Scientist: This site on the sulfur carrier protein CysO mixes nonpolar side chains with exposed backbone and scattered charges. How does a nanobody cover the greasy parts without burying polar groups unpaired?

The target is: MNVIIPTSLRQHTGGLGIVDVQGLCVDEALLSLVESHPALKPQLLDASGDILSHVNVFVNDTNARDMDAGATPLAESDEILLVPAIAGG

The starting nanobody is: QVQLVESGGGLVQAGGSLRLSCAASGSLSSRDLVGWYRQAPGKQRELVAAIIGDEPIGYADSVKGRFTISRDNAKNTVYLQMNSLKPGDTAVYYCNLEPLSASDLGDYWGQGTQVTVSS

This is the structural model for those sequences.
């Protein structure tokens, strides 16, 4: 399935706006993504490998936190949108 | 191509309120990421609030509790309601839209609207 990369993160994908990933759930898809593009890891995941609390991950049109969060199941036709946290810290 | 027009800026006394509008030239989709940014003289542009579809997804700590982002799909417009304004909120406010679509991976900026908060 595809992950859509917002412009704010494209410096970490070499300018790519779409990255193809593998995974049966959101956590696996994000691990596939950061393995291909390691510079994304500190933007998306904490030291334990969990999704940062201010990173929004949408599966199609639904925020994963309104489903099973990182365990949200994925189909091959799904699209993932990454919307990074507002720097507020 | 999407065009954005900001409006609603102006001069206001501290403690006052303004509502900024960002009108889009086409229909807004549930996947459009819209952000309000601001840039004060001598500072870098900063993201203030963001919304995707009808879901606000974050506010800068400096505006949290005072600013509210919202969207009116019938008018293809995103609003920033700014309450309890402080002189430190003085900046040019910009609207940015990203379609986040395989058919359009670009982003679009408005020309900006000046907000000036007097003490």
């Amino acid at each position: 399935m595809n992950v859509i990369i917002p412009t704010s993160l494209r410096q970490h994908t070499g300018g790519l706006g779409i990255v193809d990933v593998q995974g049966l759930c959101v956590d696996e898809a994000l691990l596939s993504l950061v393995e291909s593009h390691p510079a994304l890891k500190p933007q998306l995941l904490d030291a334990s490998g969990d999704i940062l609390s201010h990173v929004n991950v949408f599966v199609n049109d639904t925020n994963a936190r309104d489903m099973d969060a990182g365990a949200t199941p994925l189909a091959e036709s799904d699209e993932i949108l990454l919307v990074p946290a507002i720097a507020g810290g | 191509q999407v065009q954005l027009v900001e409006s609603g800026g102006g001069l206001v006394q501290a403690g006052g309120s303004l509502r900024l509008s960002c009108a889009a030239s086409g229909s807004l989709s549930s996947r459009d990421l819209v952000g309000w940014y601001r840039q004060a003289p001598g500072k870098q542009r900063e993201l203030v609030a963001a919304i995707i579809g009808d879901e606000p997804i974050g506010y800068a700590d400096s505006v949290k509790g005072r600013f509210t982002i919202s969207r009116d799909n019938a008018k293809n417009t995103v609003y920033l309601q700014m309450n309890s304004l402080k002189p430190g909120d003085t900046a040019v406010y910009y609207c940015n839209l990203e379609p986040l679509s395989a058919s359009d991976l670009g982003d679009y900026w408005g020309q900006g609207t000046q907000v000036t908060v007097s003490s």

Colleague: Every structure and outcome here is a computed prediction, untested by experiment. Numbering runs sequentially along each chain, not by an antibody scheme. Initially, the binder's CDR1 and CDR2 cover the target's F58, L81 and V83, while CDR3 lies across its I4, P6, T7 and I18.

Scientist: Is predicted binding preserved with I52F and I57M in CDR2?

Colleague: Preserved and improved, so this becomes the current lead. F52 keeps isoleucine's contact with the target's F58 and adds L81 and V83, plausibly because a ring covers more nonpolar surface. M57 trades the target's N56 for A85 and forms a backbone-to-backbone hydrogen bond with I86. Either mutation could be responsible.

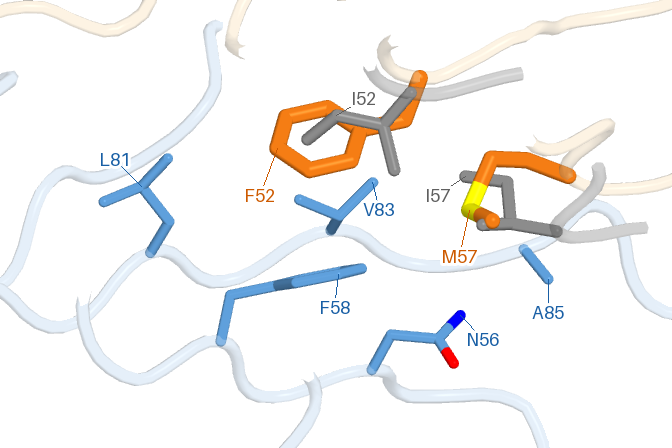
I52F and I57M near the target's F58, L81, V83 and A85, with old side chains gray, new ones orange and target residues blue. In every panel, a dashed line is a polar contact in that particular model; only those that persist from model to model count as bonds in the text.

Scientist: How do A50T in CDR2 and L100P in CDR3 fare against the current lead?

Colleague: Far worse, the predictions say. T50 rests against the target's I86, which alanine only grazes, but P100 gives up the target's I4 and P6 for L81. Proline's shorter reach and constrained backbone may suit this loop poorly.

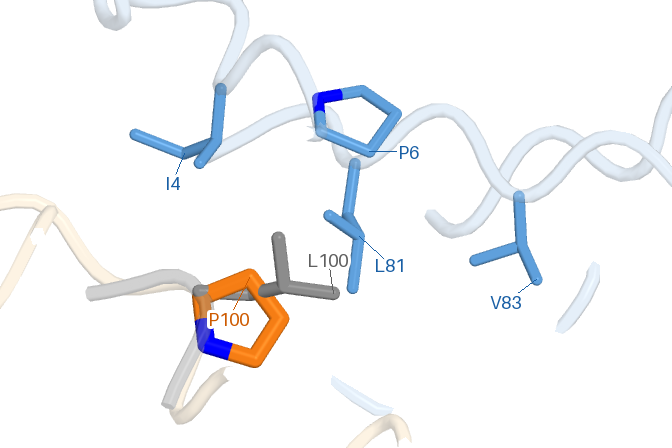
L100P beside the target's I4, P6 and L81.

Scientist: Is modelled binding diminished by A50Y and G58N, both in CDR2?

Colleague: Yes, diminished. Y50 meets the target's I86 and N58 its A85, but the binder's M57 loses its backbone bond with I86. The added bulk may nudge the two backbones apart.

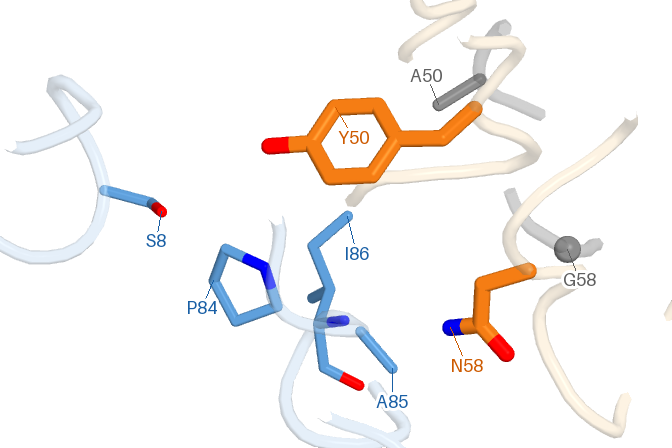
A50Y and G58N near the target's A85 and I86.

Scientist: With L100N and L105M in CDR3, is the predicted binder stronger or weaker?

Colleague: Much weaker. M105 keeps leucine's contacts with the target's R10, G17 and I18 but loses I4. N100 leaves the target's I4 and P6 for L81. A polar amide is probably a poor cover for that nonpolar patch.

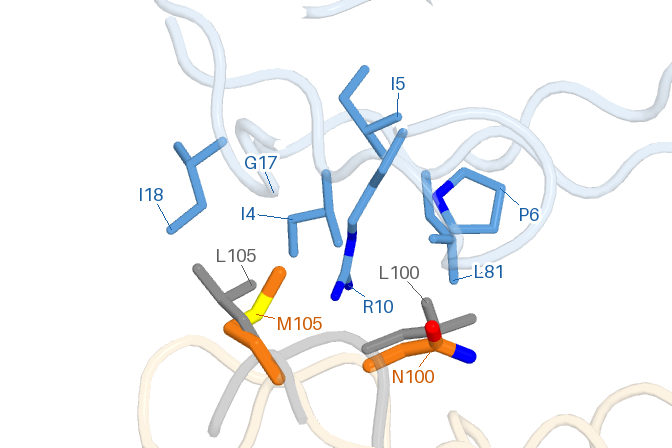
L100N and L105M with the target's I4, P6, R10, I18 and L81.

Scientist: What does pairing G58N with L100N do to predicted affinity?

Colleague: Lowers it sharply. N58 now touches the target's A85 and hydrogen-bonds to the I86 backbone, yet N100 again abandons I4 and P6. That recurring loss casts suspicion on L100N, though it never appears alone.

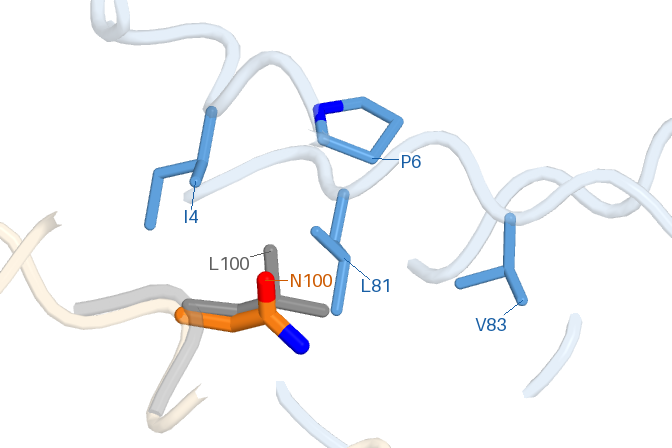
L100N near the target's I4, P6 and L81.

Scientist: Tell me if L33Y in CDR1 and E98D in CDR3 compromise modelled binding.

Colleague: They don't; they strengthen it, and both join the current lead. Y33 keeps leucine's contact with the target's V83, adds P84 and hydrogen-bonds to that proline's backbone. Tyrosine offers both a ring and a hydroxyl, which seems to suit this mixed surface. D98, like glutamate, bonds to the side chain and backbone of the target's T7. Their separate contributions are unknown.

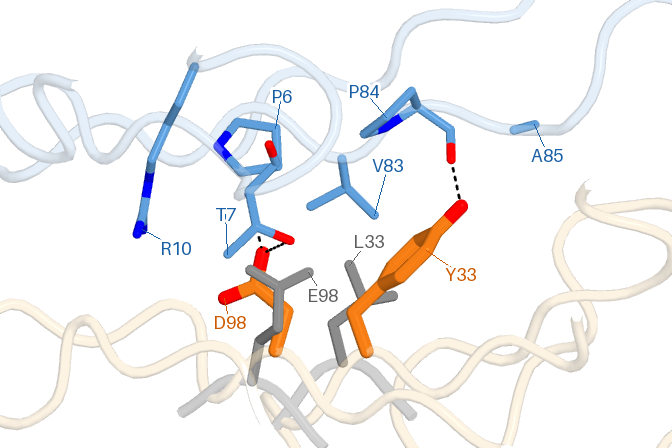
L33Y and E98D with the target's T7, V83 and P84.

Scientist: Does predicted binding survive D98P and L105M in CDR3?

Colleague: No, it's greatly reduced, and no reliable bound arrangement emerges. Proline cannot reproduce aspartate's side-chain hydrogen bonds to the target's T7. That is a plausible cause, but the binder's L105 also changes, and there are no trustworthy new contacts to inspect.

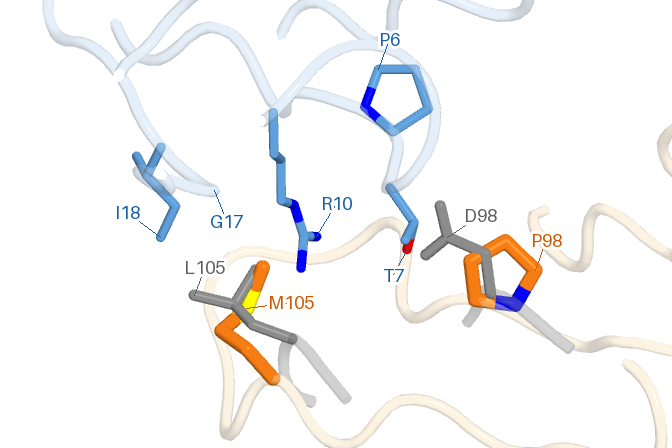
D98P and L105M with the target's T7, R10, G17 and I18.

Scientist: How do M57L and D98N compare with the current lead?

Colleague: They are predicted to fare far worse. L57 retains the target's A85 and the backbone bond with I86, and N98 still bonds to T7, though with less packing. The contacts explain little. Perhaps a charged carboxylate accepts those bonds better than a neutral amide.

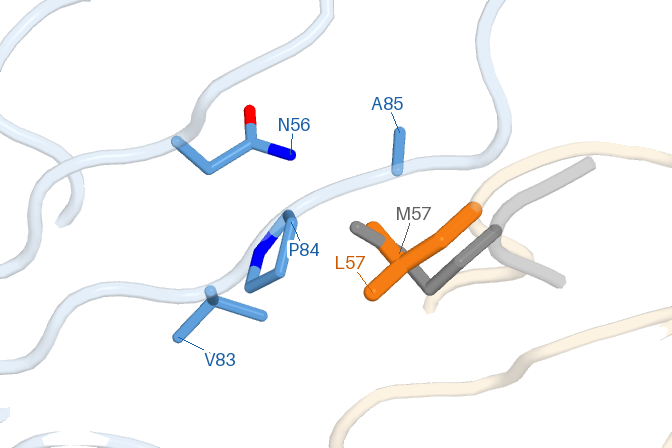
M57L near the target's N56, V83 and A85.

Scientist: Do Y33K and L100M diminish expected binding?

Colleague: Yes, severely. M100 keeps the target's P6 and L81 and adds V83, but K33 merely brushes S8 and P84, losing tyrosine's packing and hydrogen bond. A flexible, charged chain seems a poor substitute for the ring.

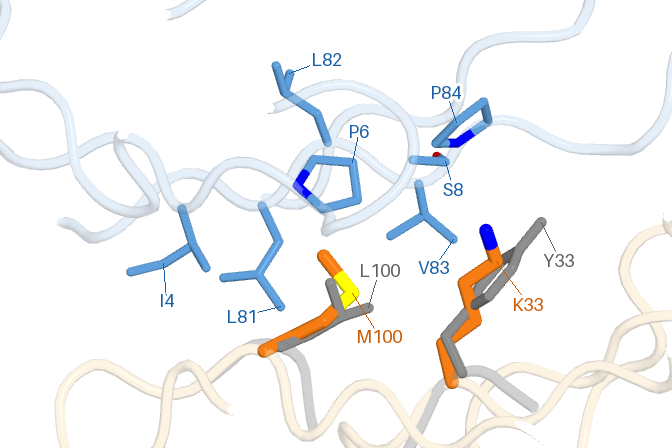
Y33K and L100M with the target's P6, L81, V83 and P84.

Scientist: Does Y33K with L105F make a stronger or weaker binder in the predictions?

Colleague: A far weaker one, with no dependable placement on the target. Lysine again replaces the tyrosine that holds the target's V83 and P84, while phenylalanine might crowd leucine's spot by G17 and I18. Neither explanation can be confirmed.

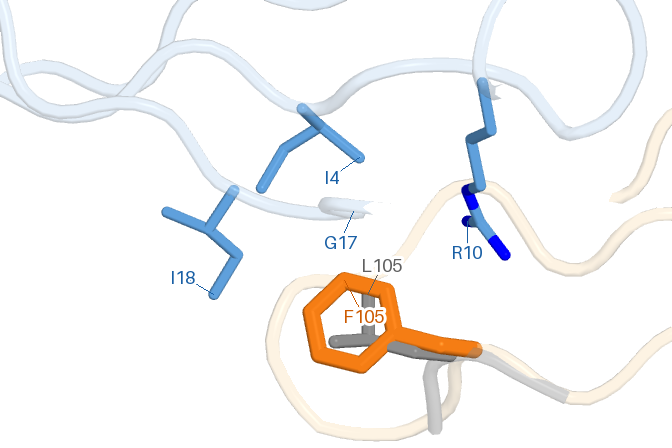
L105F near the target's R10, G17 and I18.

Scientist: What do Y33M and the CDR3 mutation A102K do to computed affinity?

Colleague: They lower it. K102 reaches the target's I18 and forms a salt bridge with E79, both of which alanine scarcely touches. M33, however, only skims the target's V83 and P84 and loses the hydrogen bond. The new charge pair apparently cannot make up for tyrosine.

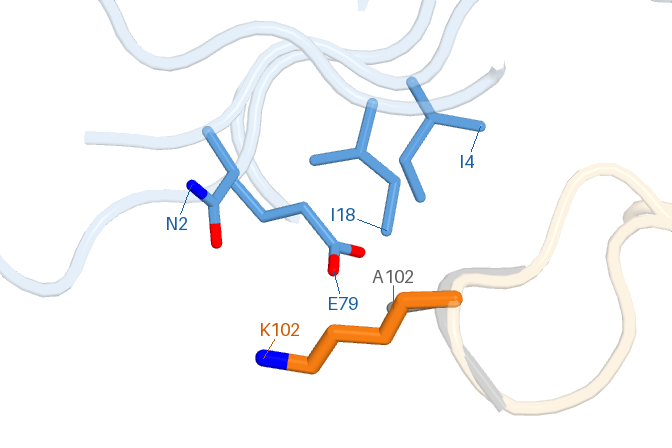
A102K near the target's I4, I18 and E79.

Scientist: Tell me whether E55V in CDR2 and P99S in CDR3 compromise predicted binding.

Colleague: No, they strengthen it, and this becomes the current lead. Neither position has a lasting target contact before or after, so the effect may be indirect, through loop shape or charge. The binder's R31 gains a salt bridge with the target's D61, and L100 regains I4. Meanwhile F52 loses the target's L81, and L105 its backbone bond to R10.

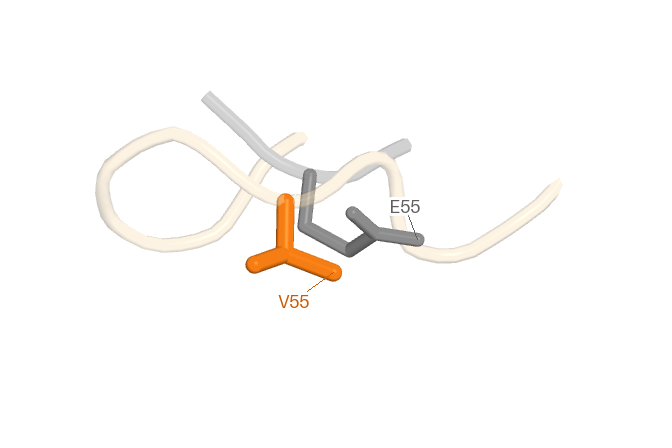
E55V, with no target residue near enough to draw.

Scientist: Is modelled binding preserved with F52L and Y59M in CDR2?

Colleague: No, it's much reduced. L52 still meets the target's F58 and V83, and position 59 stays marginal. Elsewhere, the binder's Y33 loses packing with the target's P84, A50 with I86, and L100 with I4. The aromatic rings may help seat their neighbours.

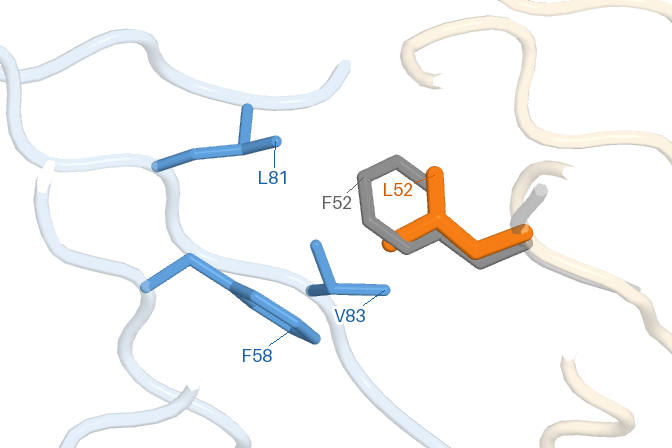
F52L beside the target's F58, L81 and V83.

Scientist: How do M57I and D98E fare against the current lead?

Colleague: Far worse, by prediction. Back at isoleucine, position 57 loses firm contact with the target's V83 and A85, along with the I86 backbone bond. E98 keeps its bonds to the target's T7, but the binder's D107 slips off that threonine. Both reversions may disturb the fit.

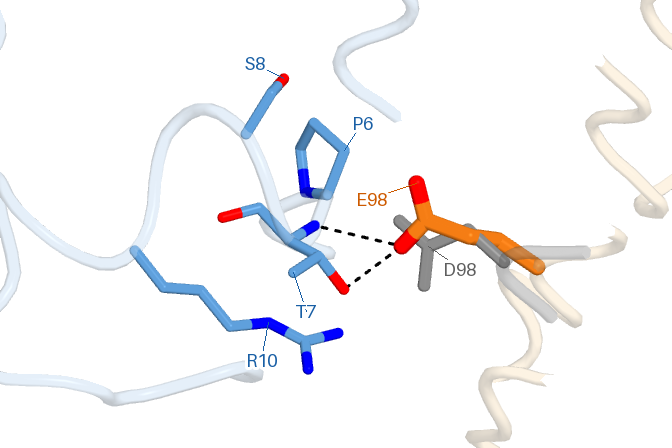
D98E near the target's P6, T7 and R10.

Scientist: Is expected binding diminished by A50V and L100I?

Colleague: Yes, greatly. V50 touches the target's I86, as alanine now does, while the binder's M57 shifts from V83 to N56. I100 keeps the target's I4 but swaps P6 for L81. Both mutations add branching next to the backbone, so shape may matter as much as greasiness.

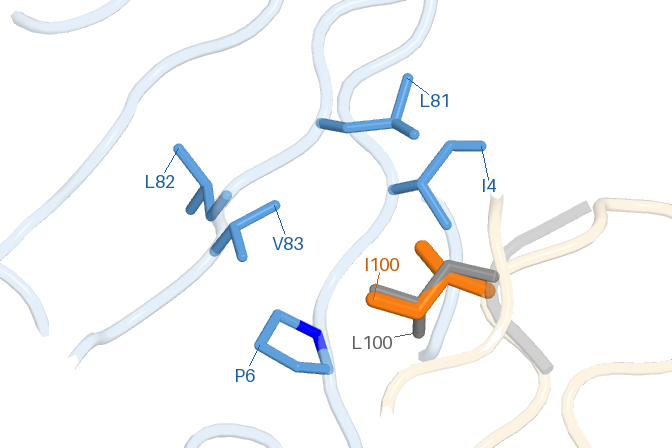
L100I with the target's I4, P6 and L81.

Scientist: Stronger or weaker in the predictions, with F52I and G58T?

Colleague: Much weaker. I52 holds the target's F58 but loses V83. T58 touches the target's A85, while the binder's M57 loses that contact, and A50 and framework L47 both lose I86. A side chain in place of glycine may displace these neighbours.

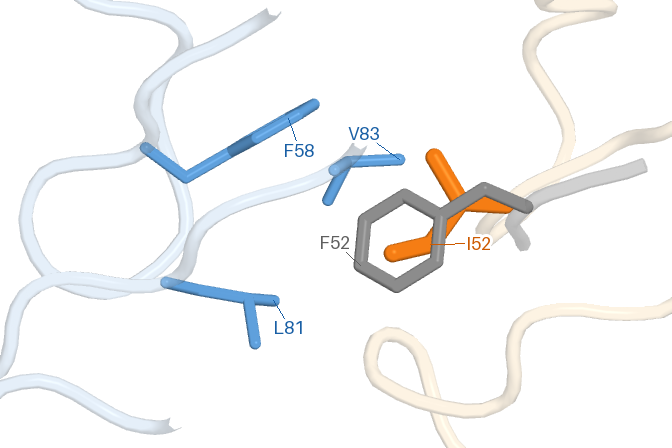
F52I near the target's F58, L81 and V83.

Scientist: What do D98E and A102P do to predicted affinity?

Colleague: They lower it. E98 keeps its bonds to the target's T7 and adds P6 and a salt bridge with R10, while P102 settles against I4 and E79. Those gains don't explain the drop. The binder's D107 again loses T7, hinting that the longer acid shifts the loop.

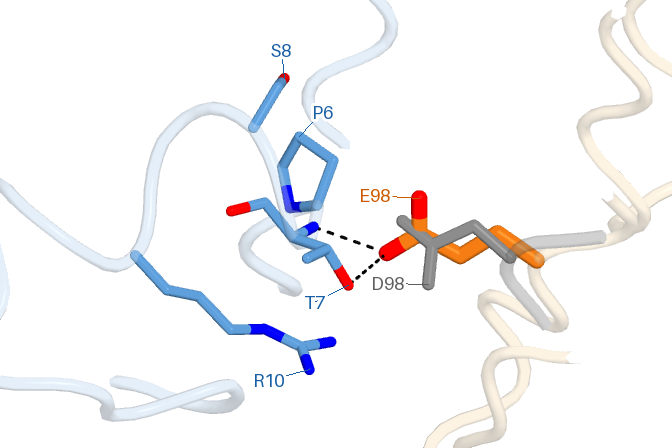
D98E with the target's P6, T7 and R10.

Scientist: Which design comes out best overall?

Colleague: The lead from step twelve, carrying L33Y, I52F, E55V, I57M, E98D and P99S. It is predicted to bind far better than the start, with a confidently modelled interface.

Its sequence is: QVQLVESGGGLVQAGGSLRLSCAASGSLSSRDYVGWYRQAPGKQRELVAAIFGDVPMGYADSVKGRFTISRDNAKNTVYLQMNSLKPGDTAVYYCNLDSLSASDLGDYWGQGTQVTVSS

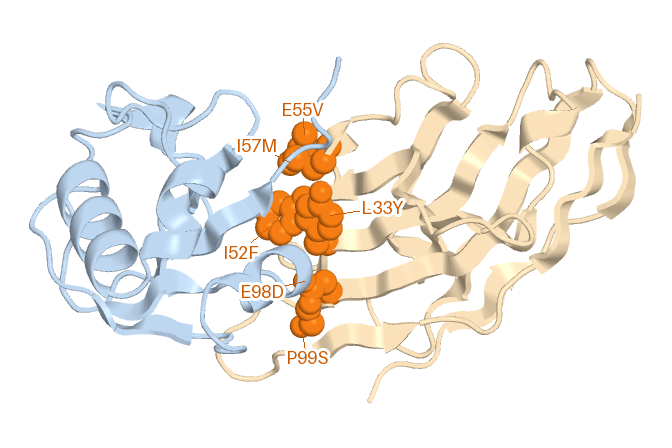
The final complex, with the target pale blue, the binder pale orange and side chains that differ from the start as orange spheres.

Scientist: So what does this target want from a binder?

Colleague: The predictions favor nonpolar cover with well-placed hydrogen bonds. Binder Y33 supplies a ring and hydroxyl for the target's V83 and P84, F52 a ring for F58 and V83, and M57 an unbranched chain beside A85, with a backbone bond to I86. In CDR3, they favor a short acid at 98 for the target's T7, and leucines at 100 for I4 and P6 and at 105 for G17 and I18. Binder R31 pairs with the target's D61 and E79, while V55 and S99 come along without direct contacts.

Since mutations come in pairs, individual blame is uncertain. Still, the predictions disfavor enlarging the binder's A50 or G58, removing its rings at 33 and 52, or replacing D98 or L100, even when a variant gains a salt bridge or hydrogen bond.